The starting design is a helical minibinder of 65 residues, modelled against a bacterial DUF1285 domain-containing protein.

Target sequence: MSISKIAKNIKSDKSDFPPVHLWDPELCIGQEININREGDWLYNNSPIKNIKLVKLFSSVLRNDDGSYFLVTPHEKVPVSVELAPYVVTDFDLSDNIITFHTNLDYSFTLNDQNITRLINYQNTIIPLVHVRSCIEGFFNRATYYKLVNLALKENIVINNILHIKSGSGHYPLGSIA

Starting binder: MSDDESEEERRRRRRREAAEFLKGLVDKYFDDDEEEKKREAYEYIAKITGGPPYLLDYFFNSRNR

Structure prediction before any mutation:
């Protein structure tokens, strides 16, 4: 696959990412990329402040059985991830469907293909959400509270778990106990 | 691939090729008037691919032609 074709796809459509799933490159050792619990991308514990580069790196991110890598046809570079690679920073509700917006200029609808799941993080139940491929996101604090306030209007609670409705589905957000 | 290439030479070639791939994405994704941001991106790419110092020189010489 030519580099020009791959670059064109990234620029023209966020959902048309490079076909990283087709590649089986060798591991590139000695790299120190981390995505911390705030969603910041770090190289050797220093923030990567170039947001366009972070978005580009996210476009070649792949989850191999719980381990994240930046993947090229020739090598893959490990990325350690504390919570999840994407941060949901805002949302819209239109026609009863919720659309999430991430810190990396990627948006997706909350539906049966992009579900939430609850995890136990440091003795607190928090939601993650499926963003794309096998890559997840988490909610920043402000977005989570707004989403909870919205969910409380319908107050869908199943086994002490508050759910948010989107379309015909409802998805867990957290414990109310 | 040549039979004469050592494992170290193959590793350096793969690292260079990975860096060139990512550089190509930067060149396409960043606008022409973002020279400082592109230079920063090339530096990160050289670092994360584990490329030798000449990749930075190669990138800047290639870019300035």
């Amino acid at each position: 696959m030519s580099i020009s074709k791959i670059a064109k796809n990234i620029k023209s459509d966020k959902s048309d990412f490079p076909p990283v799933h087709l590649w089986d490159p060798e591991l590139c050792i000695g790299q120190e990329i981390n995505i911390n619990r705030e969603g910041d991308w770090l190289y050797n514990n220093s923030p990567i402040k170039n947001i366009k580069l972070v978005k580009l790196f996210s476009s070649v991110l792949r989850n191999d059985d719980g381990s994240y890598f930046l993947v090229t046809p020739h090598e893959k570079v490990p990325v350690s991830v504390e919570l999840a690679p994407y941060v949901v920073t805002d949302f819209d509700l239109s026609d009863n469907i919720i659309t999430f917006h991430t810190n990396l200029d990627y948006s997706f609808t909350l539906n049966d293909q992009n579900i939430t799941r609850l995890i136990n993080y440091q003795n607190t139940i928090i939601p993650l959400v499926h963003v794309r491929s096998c890559i997840e996101g988490f909610f920043n604090r402000a977005t989570y509270y707004k989403l909870v306030n919205l969910a409380l209007k319908e107050n869908i609670v199943i086994n002490n778990i508050l759910h948010i409705k989107s379309g015909s589905g409802h998805y867990p957000l957290g414990s109310i106990a | 691939m040549s039979d004469d290439e050592s494992e170290e030479e193959r590793r350096r070639r793969r690292r260079r090729e990975a860096a060139e791939f990512l550089k190509g994405l930067v060149d396409k994704y960043f606008d022409d008037d973002e020279e400082e941001k592109k230079r920063e991106a090339y530096e990160y790419i050289a670092k994360i691919t584990g490329g030798p110092p000449y990749l930075l020189d190669y990138f800047f010489n290639s870019r300035n032609r």

All structures and binding effects here are computed predictions, with no experimental measurement behind them.

The binder's first helix rests Phe21 against target Trp23, Thr72 and Pro73, and Leu25 and Tyr29 against target Ile10 and Leu56. In the following loop, Phe30 touches target Leu53, while Asp31 and Glu34 form salt bridges with target Lys52. The second helix sets Ala41, Tyr44 and Ile48 on a hydrophobic patch that includes target Tyr43, Leu53 and Phe57. Each mutant is made from, and compared with, the best design so far, called the baseline.

## Mutant 1

Arg15→Lys + Leu25→Pro + Ile48→Met greatly underperforms in silico. No reliable binding pose emerges, so its contacts are unknown. Proline may disrupt the first helix where Leu25 met target Ile6, Ile10 and Leu56, but its effect is not isolated.

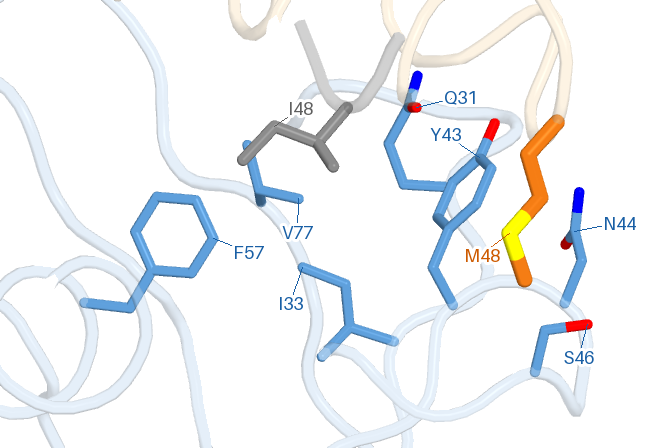
Ile48→Met is overlaid on the baseline pose near target Ile33, Tyr43 and Phe57, with the old side chain gray, the new one orange and target residues blue. Only one of the repeated predictions is pictured each time, with dashes for its possible hydrogen bonds; a bond that most other predictions lack is treated as absent in the text.

## Mutant 2

Tyr29→Phe + Glu34→Leu + Ala41→Lys is a far poorer predicted binder and cannot be placed with confidence. Leucine cannot keep the salt bridge to target Lys52, and lysine puts a long, charged side chain where alanine met target Leu53. Either might contribute.

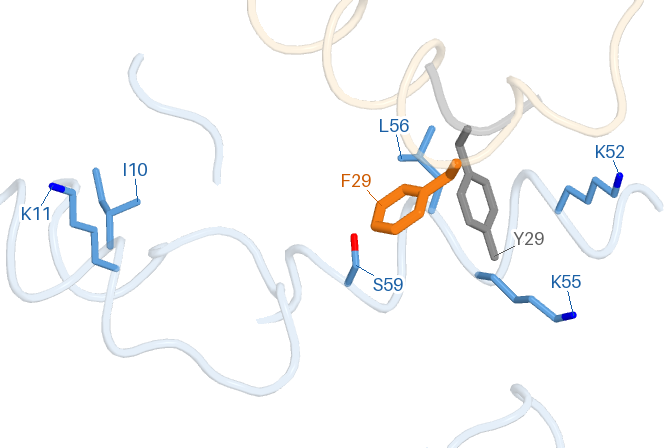
Tyr29→Phe is shown with target Ile10, Lys52 and Leu56.

## Mutant 3

With Phe30→Met + Lys37→Phe + Ala41→Tyr, the design underperforms badly in silico, and its pose is uncertain. Phe30 and Ala41 both touched target Leu53, so losing one ring and crowding in another could spoil that fit. Lys37 had a backbone hydrogen bond to target Asn50, whose fate is unknown.

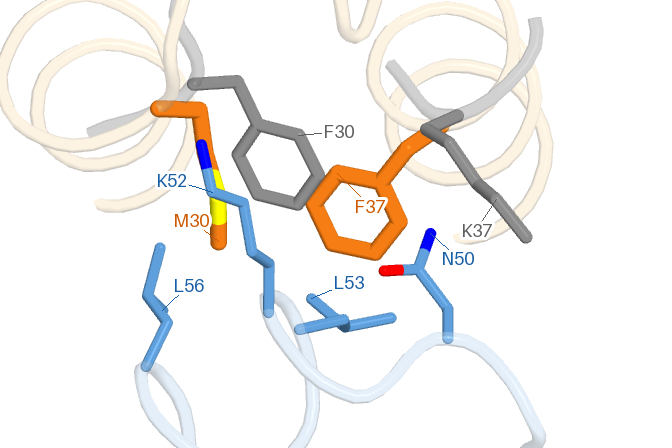
Phe30→Met and Lys37→Phe are overlaid on the baseline pose beside target Asn50, Lys52 and Leu53.

## Mutant 4

Phe30→Val + Ile45→Tyr gives a much poorer predicted binder, with no dependable model of the complex. Valine may cover too little of target Asn50, Lys52 and Leu53, or tyrosine may be too bulky where Ile45 met target Phe57.

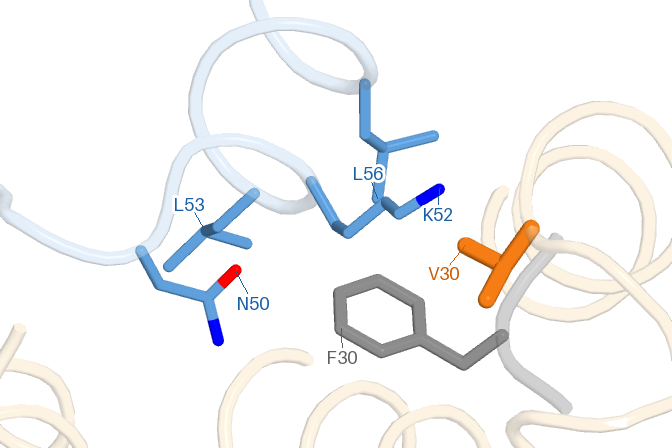
Phe30→Val appears with target Asn50, Lys52 and Leu53.

## Mutant 5

Phe21→Ala + Ile48→Met underperforms by a wide margin in silico and finds no convincing pose. Alanine removes the ring that lay against target Trp23 and Pro73, a plausible cost. Flexible methionine, also present in mutant 1, may fit the hydrophobic patch less well than isoleucine.

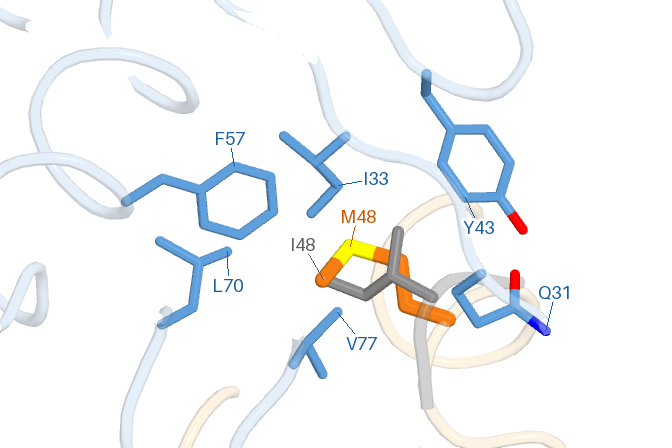
Ile48→Met is drawn among target Ile33, Tyr43 and Phe57.

## Mutant 6

Leu25→Ser + Tyr29→Met is a far poorer predicted binder. Both first-helix positions still touch target Leu56 but lose target Ile10, and binder Phe21, Lys28 and Phe30 also shed contacts. A new backbone hydrogen bond from Met29 to target Lys52 apparently cannot offset the thinner packing.

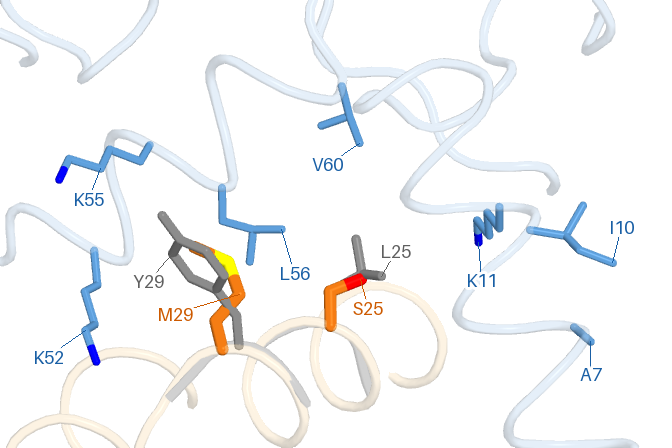
Leu25→Ser and Tyr29→Met are shown near target Ile10, Lys52 and Leu56.

## Mutant 7

Leu25→Lys + Phe30→Ile strongly underperforms in silico. Lys25 keeps target Leu56 but loses target Ile6 and Ile10, while Ile30 reaches only target Lys52. As in mutant 6, reduced hydrophobic contact is a likely cause.

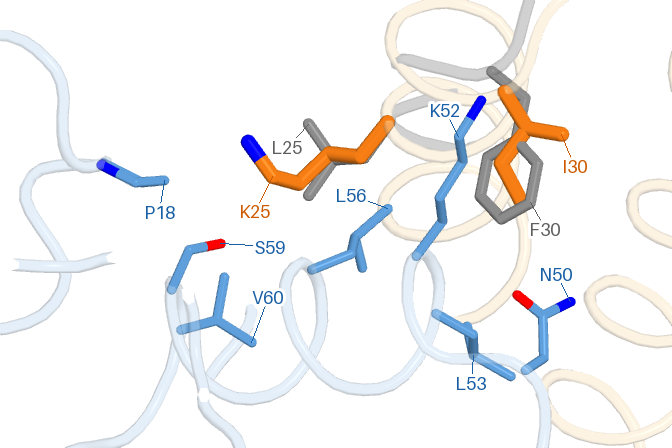
Leu25→Lys and Phe30→Ile appear beside target Lys52, Leu53 and Leu56.

## Mutant 8

Ala18→His + Lys47→Tyr makes a much poorer predicted binder. In the first helix, His18 keeps alanine's partners, reaches target Val77, and hydrogen-bonds to target Thr72 and the backbone of target Glu75. In the second, Tyr47 stays on target Tyr43 and adds a backbone hydrogen bond. These gains leave the result unexplained.

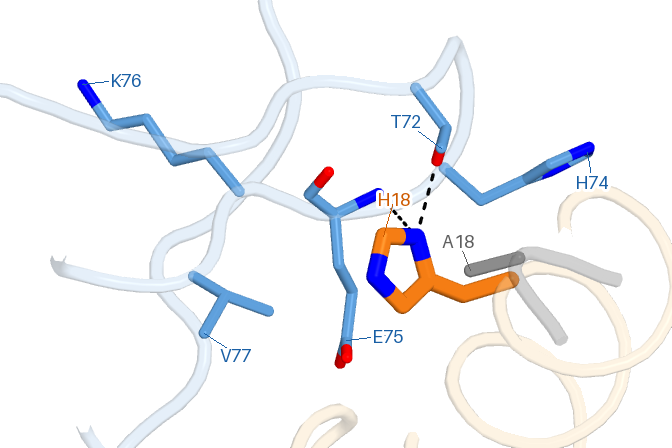
Ala18→His is drawn with target Thr72, Glu75 and Val77.

## Mutant 9

Arg15→Glu + Glu34→Phe underperforms severely in silico, leaving no trustworthy pose. Arg15, in the first helix, only grazed target Glu75, which a glutamate might repel. Phenylalanine also removes the charge that paired with target Lys52.

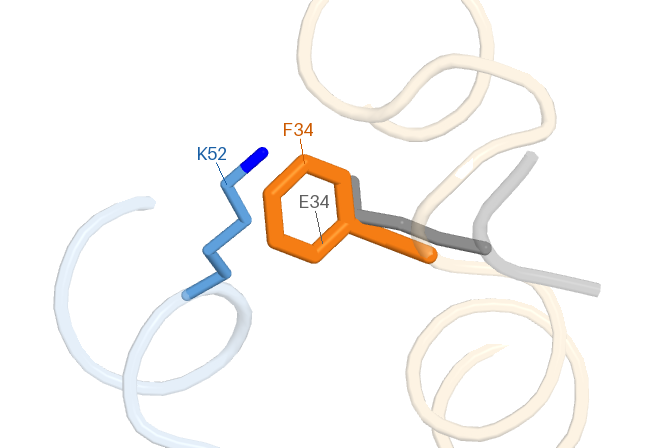
Glu34→Phe is overlaid on the baseline pose next to target Lys52.

## Mutant 10

Arg11→Gln + Leu22→Ala + Tyr29→Phe roughly matches the baseline in silico and is not kept. Gln11 loses a glancing contact with target Glu75, and Ala22 lets go of target Thr72. Phe29 stays on target Leu56 and exchanges its other partners for target Lys55 and Ser59. Its tolerance here suggests that it did not cause mutant 2's decline alone.

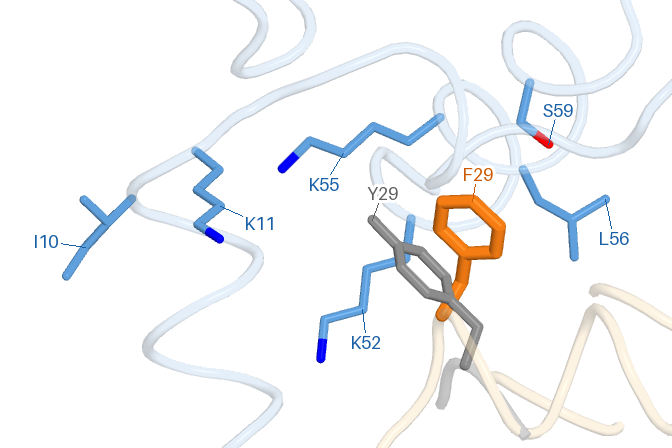
Tyr29→Phe is shown with target Lys55, Leu56 and Ser59.

## Mutant 11

Phe21→Tyr + Phe30→Asn + Glu40→Ile is a far poorer predicted binder whose placement is unresolved. Both phenylalanines give way to more polar residues, which may suit target Trp23 and Leu53 less well. Glu40, in the second helix, only brushed target Asn50, though its replacement could also matter.

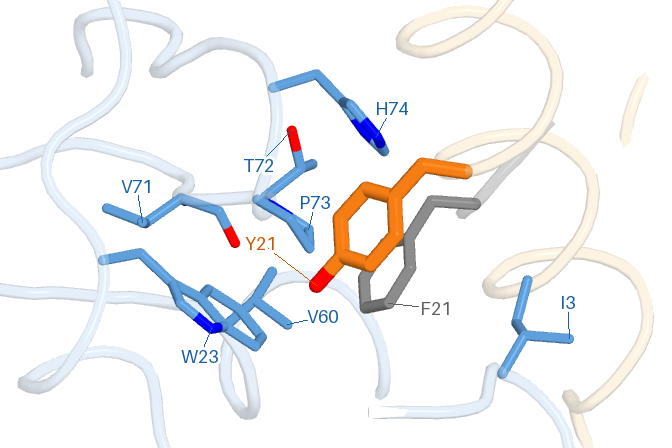
Phe21→Tyr is overlaid on the baseline pose near target Trp23, Thr72 and Pro73.

## Mutant 12

Glu34→Lys + Lys47→Gly leaves predicted binding about unchanged, so the starting design remains the baseline. Gly47 retains little contact with target Tyr43. Position 34 loses its salt bridge to target Lys52, but binder Asp32 forms one instead, suggesting that the loop's acidic residues can stand in for each other.

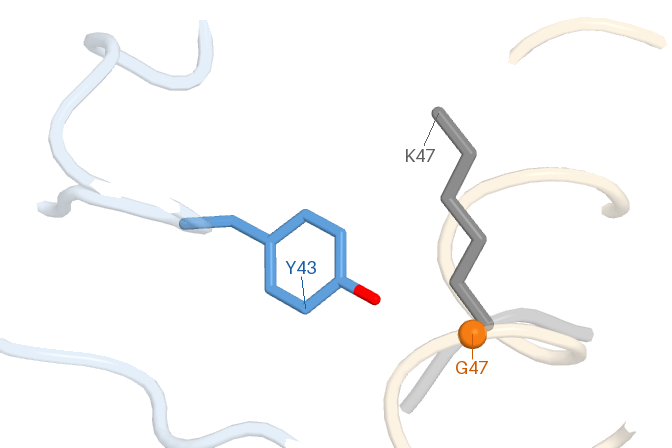
Lys47→Gly appears beside target Tyr43.

## Mutant 13

Glu17→Leu + Ala46→Leu + Gly50→Lys outperforms in silico and becomes the baseline. In the loop after the second helix, glycine scarcely reached target Cys28, whereas Lys50 rests against it and forms a salt bridge with target Glu32. Leu17 keeps the first helix's contact with target His74, and position 46 still has no stable partner. The new charge pair may outweigh packing lost at target Ile6 and Phe57, although no mutation is tested alone.

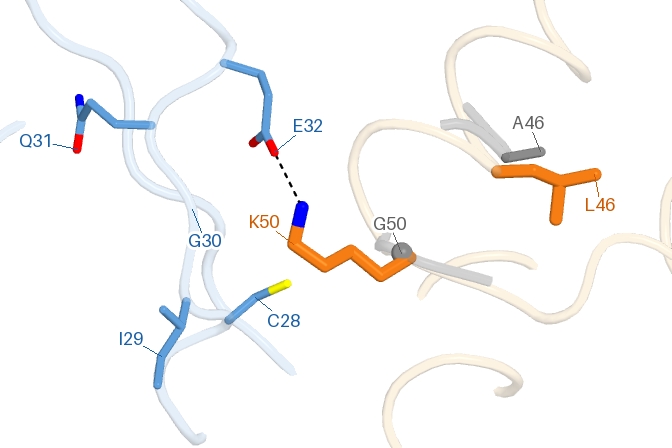
Gly50→Lys and Ala46→Leu are shown with target Cys28 through Glu32.

## Mutant 14

Adding Tyr29→Arg + Tyr54→Glu yields a better predicted binder, and both mutations are carried forward. Tyr29 lay against target Ile10 and Leu56. Arg29 keeps the latter contact and hydrogen-bonds to target Ser59 and the backbone of target Asp16, while binder Phe21 gains target Pro18. Arginine's hydrocarbon stem and polar tip seem to suit this mixed surface. Position 54, in the third helix, makes no lasting contact before or after, but could contribute indirectly.

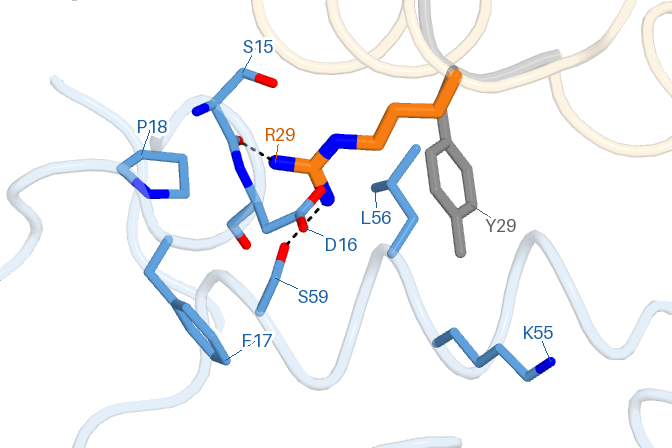
Tyr29→Arg is drawn among target Asp16, Leu56 and Ser59.

## Mutant 15

Arg29→Met + Thr49→Tyr + Lys50→Phe underperforms the new baseline in silico. Met29 still touches target Leu56 but lacks arginine's side-chain hydrogen bonds, and Phe50 loses the salt bridge to target Glu32. Gains elsewhere, including Tyr49 against target Val77, apparently do not compensate.

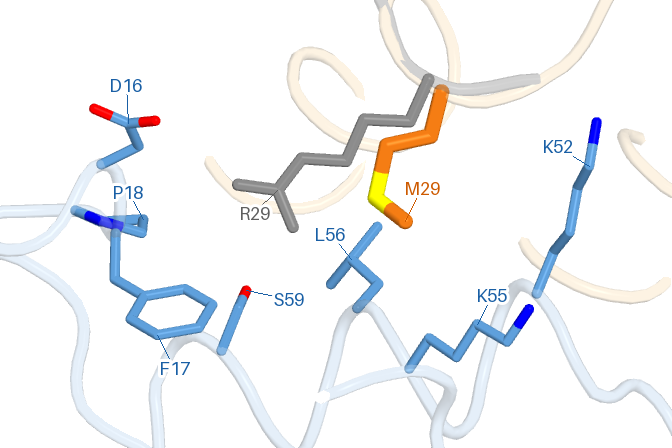
Arg29→Met appears with target Asp16, Lys55, Leu56 and Ser59.

## Mutant 16

Leu17→Thr + Val26→Leu is a poorer predicted binder. Thr17 still meets target His74, and Leu26 extends from target Leu56 to target Leu53. However, binder Ala18, Phe21 and Arg29 lose contacts with target Thr72, Pro18 and Asp16, respectively, suggesting an unfavorable shift of the first helix.

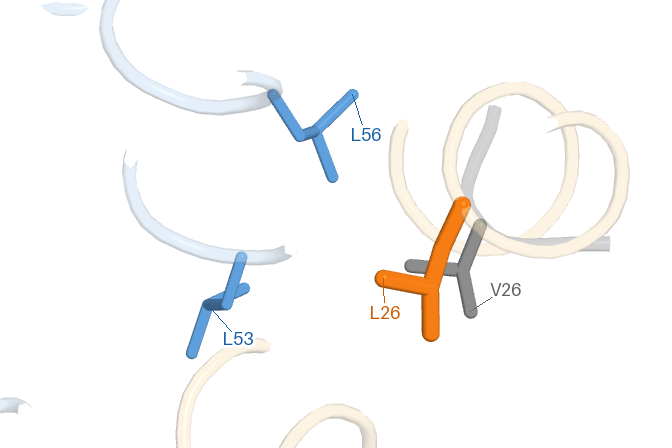
Val26→Leu is shown beside target Leu53 and Leu56.

## Mutant 17

With Phe21→Val + Arg29→Lys, the design underperforms in silico. Valine keeps target Thr72 and Pro73 but no longer reaches target Pro18 or Trp23. Lysine preserves the charge and the contact with target Leu56, yet loses arginine's hydrogen bonds. Either loss could account for the decline.

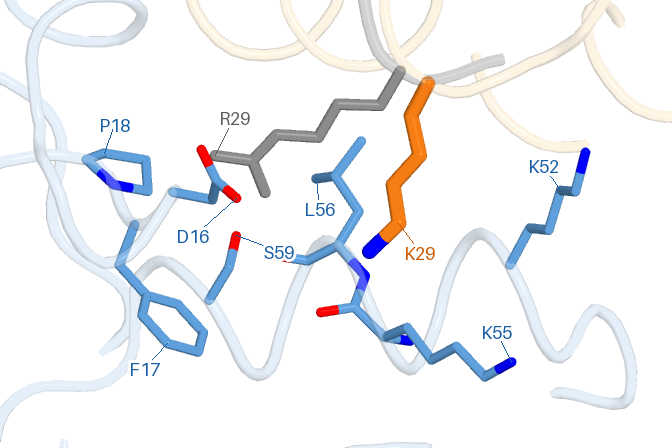
Arg29→Lys is drawn with target Asp16, Leu56 and Ser59.

## What the predictions favor

Mutant 14 is the best design overall and a far better predicted binder than the start. It carries Glu17→Leu + Tyr29→Arg + Ala46→Leu + Gly50→Lys + Tyr54→Glu.

Final binder: MSDDESEEERRRRRRRLAAEFLKGLVDKRFDDDEEEKKREAYEYILKITKGPPELLDYFFNSRNR

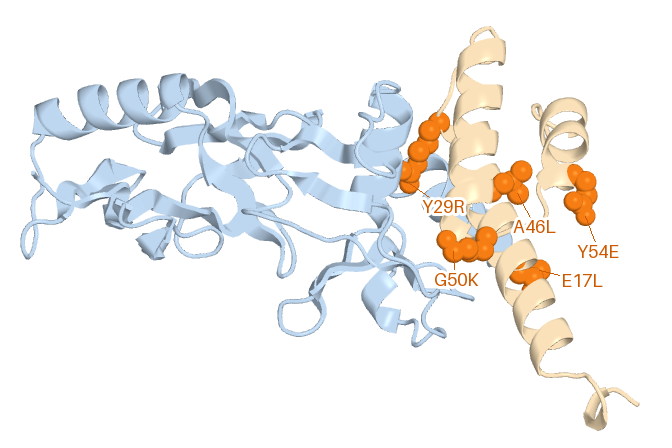
The final complex shows the target in pale blue and the binder in pale orange, with mutated side chains as orange spheres.

The predictions favor a hydrophobic center on the binder: Phe21 against target Pro18, Trp23 and Pro73, Leu25 and Val26 against target Leu56, Phe30 and Tyr44 against target Leu53, and Ile48 against target Tyr43 and Phe57. Around it, they favor long polar side chains with specific partners, namely Arg29 for target Asp16 and Ser59, and Lys50 for target Glu32. The best design also has leucine at position 17 beside target His74, and keeps an acidic loop facing target Lys52.

Designs fare worse in silico when binder positions 21 or 30 become smaller or more polar, when position 25 takes proline or a polar residue, or when bulky residues replace Ala18 or Ala41. Because every mutant combines mutations, these preferences remain inferences. Added contacts alone do not ensure better predicted binding, and the favored designs gain polar partners at the edge while keeping their central hydrophobic side chains.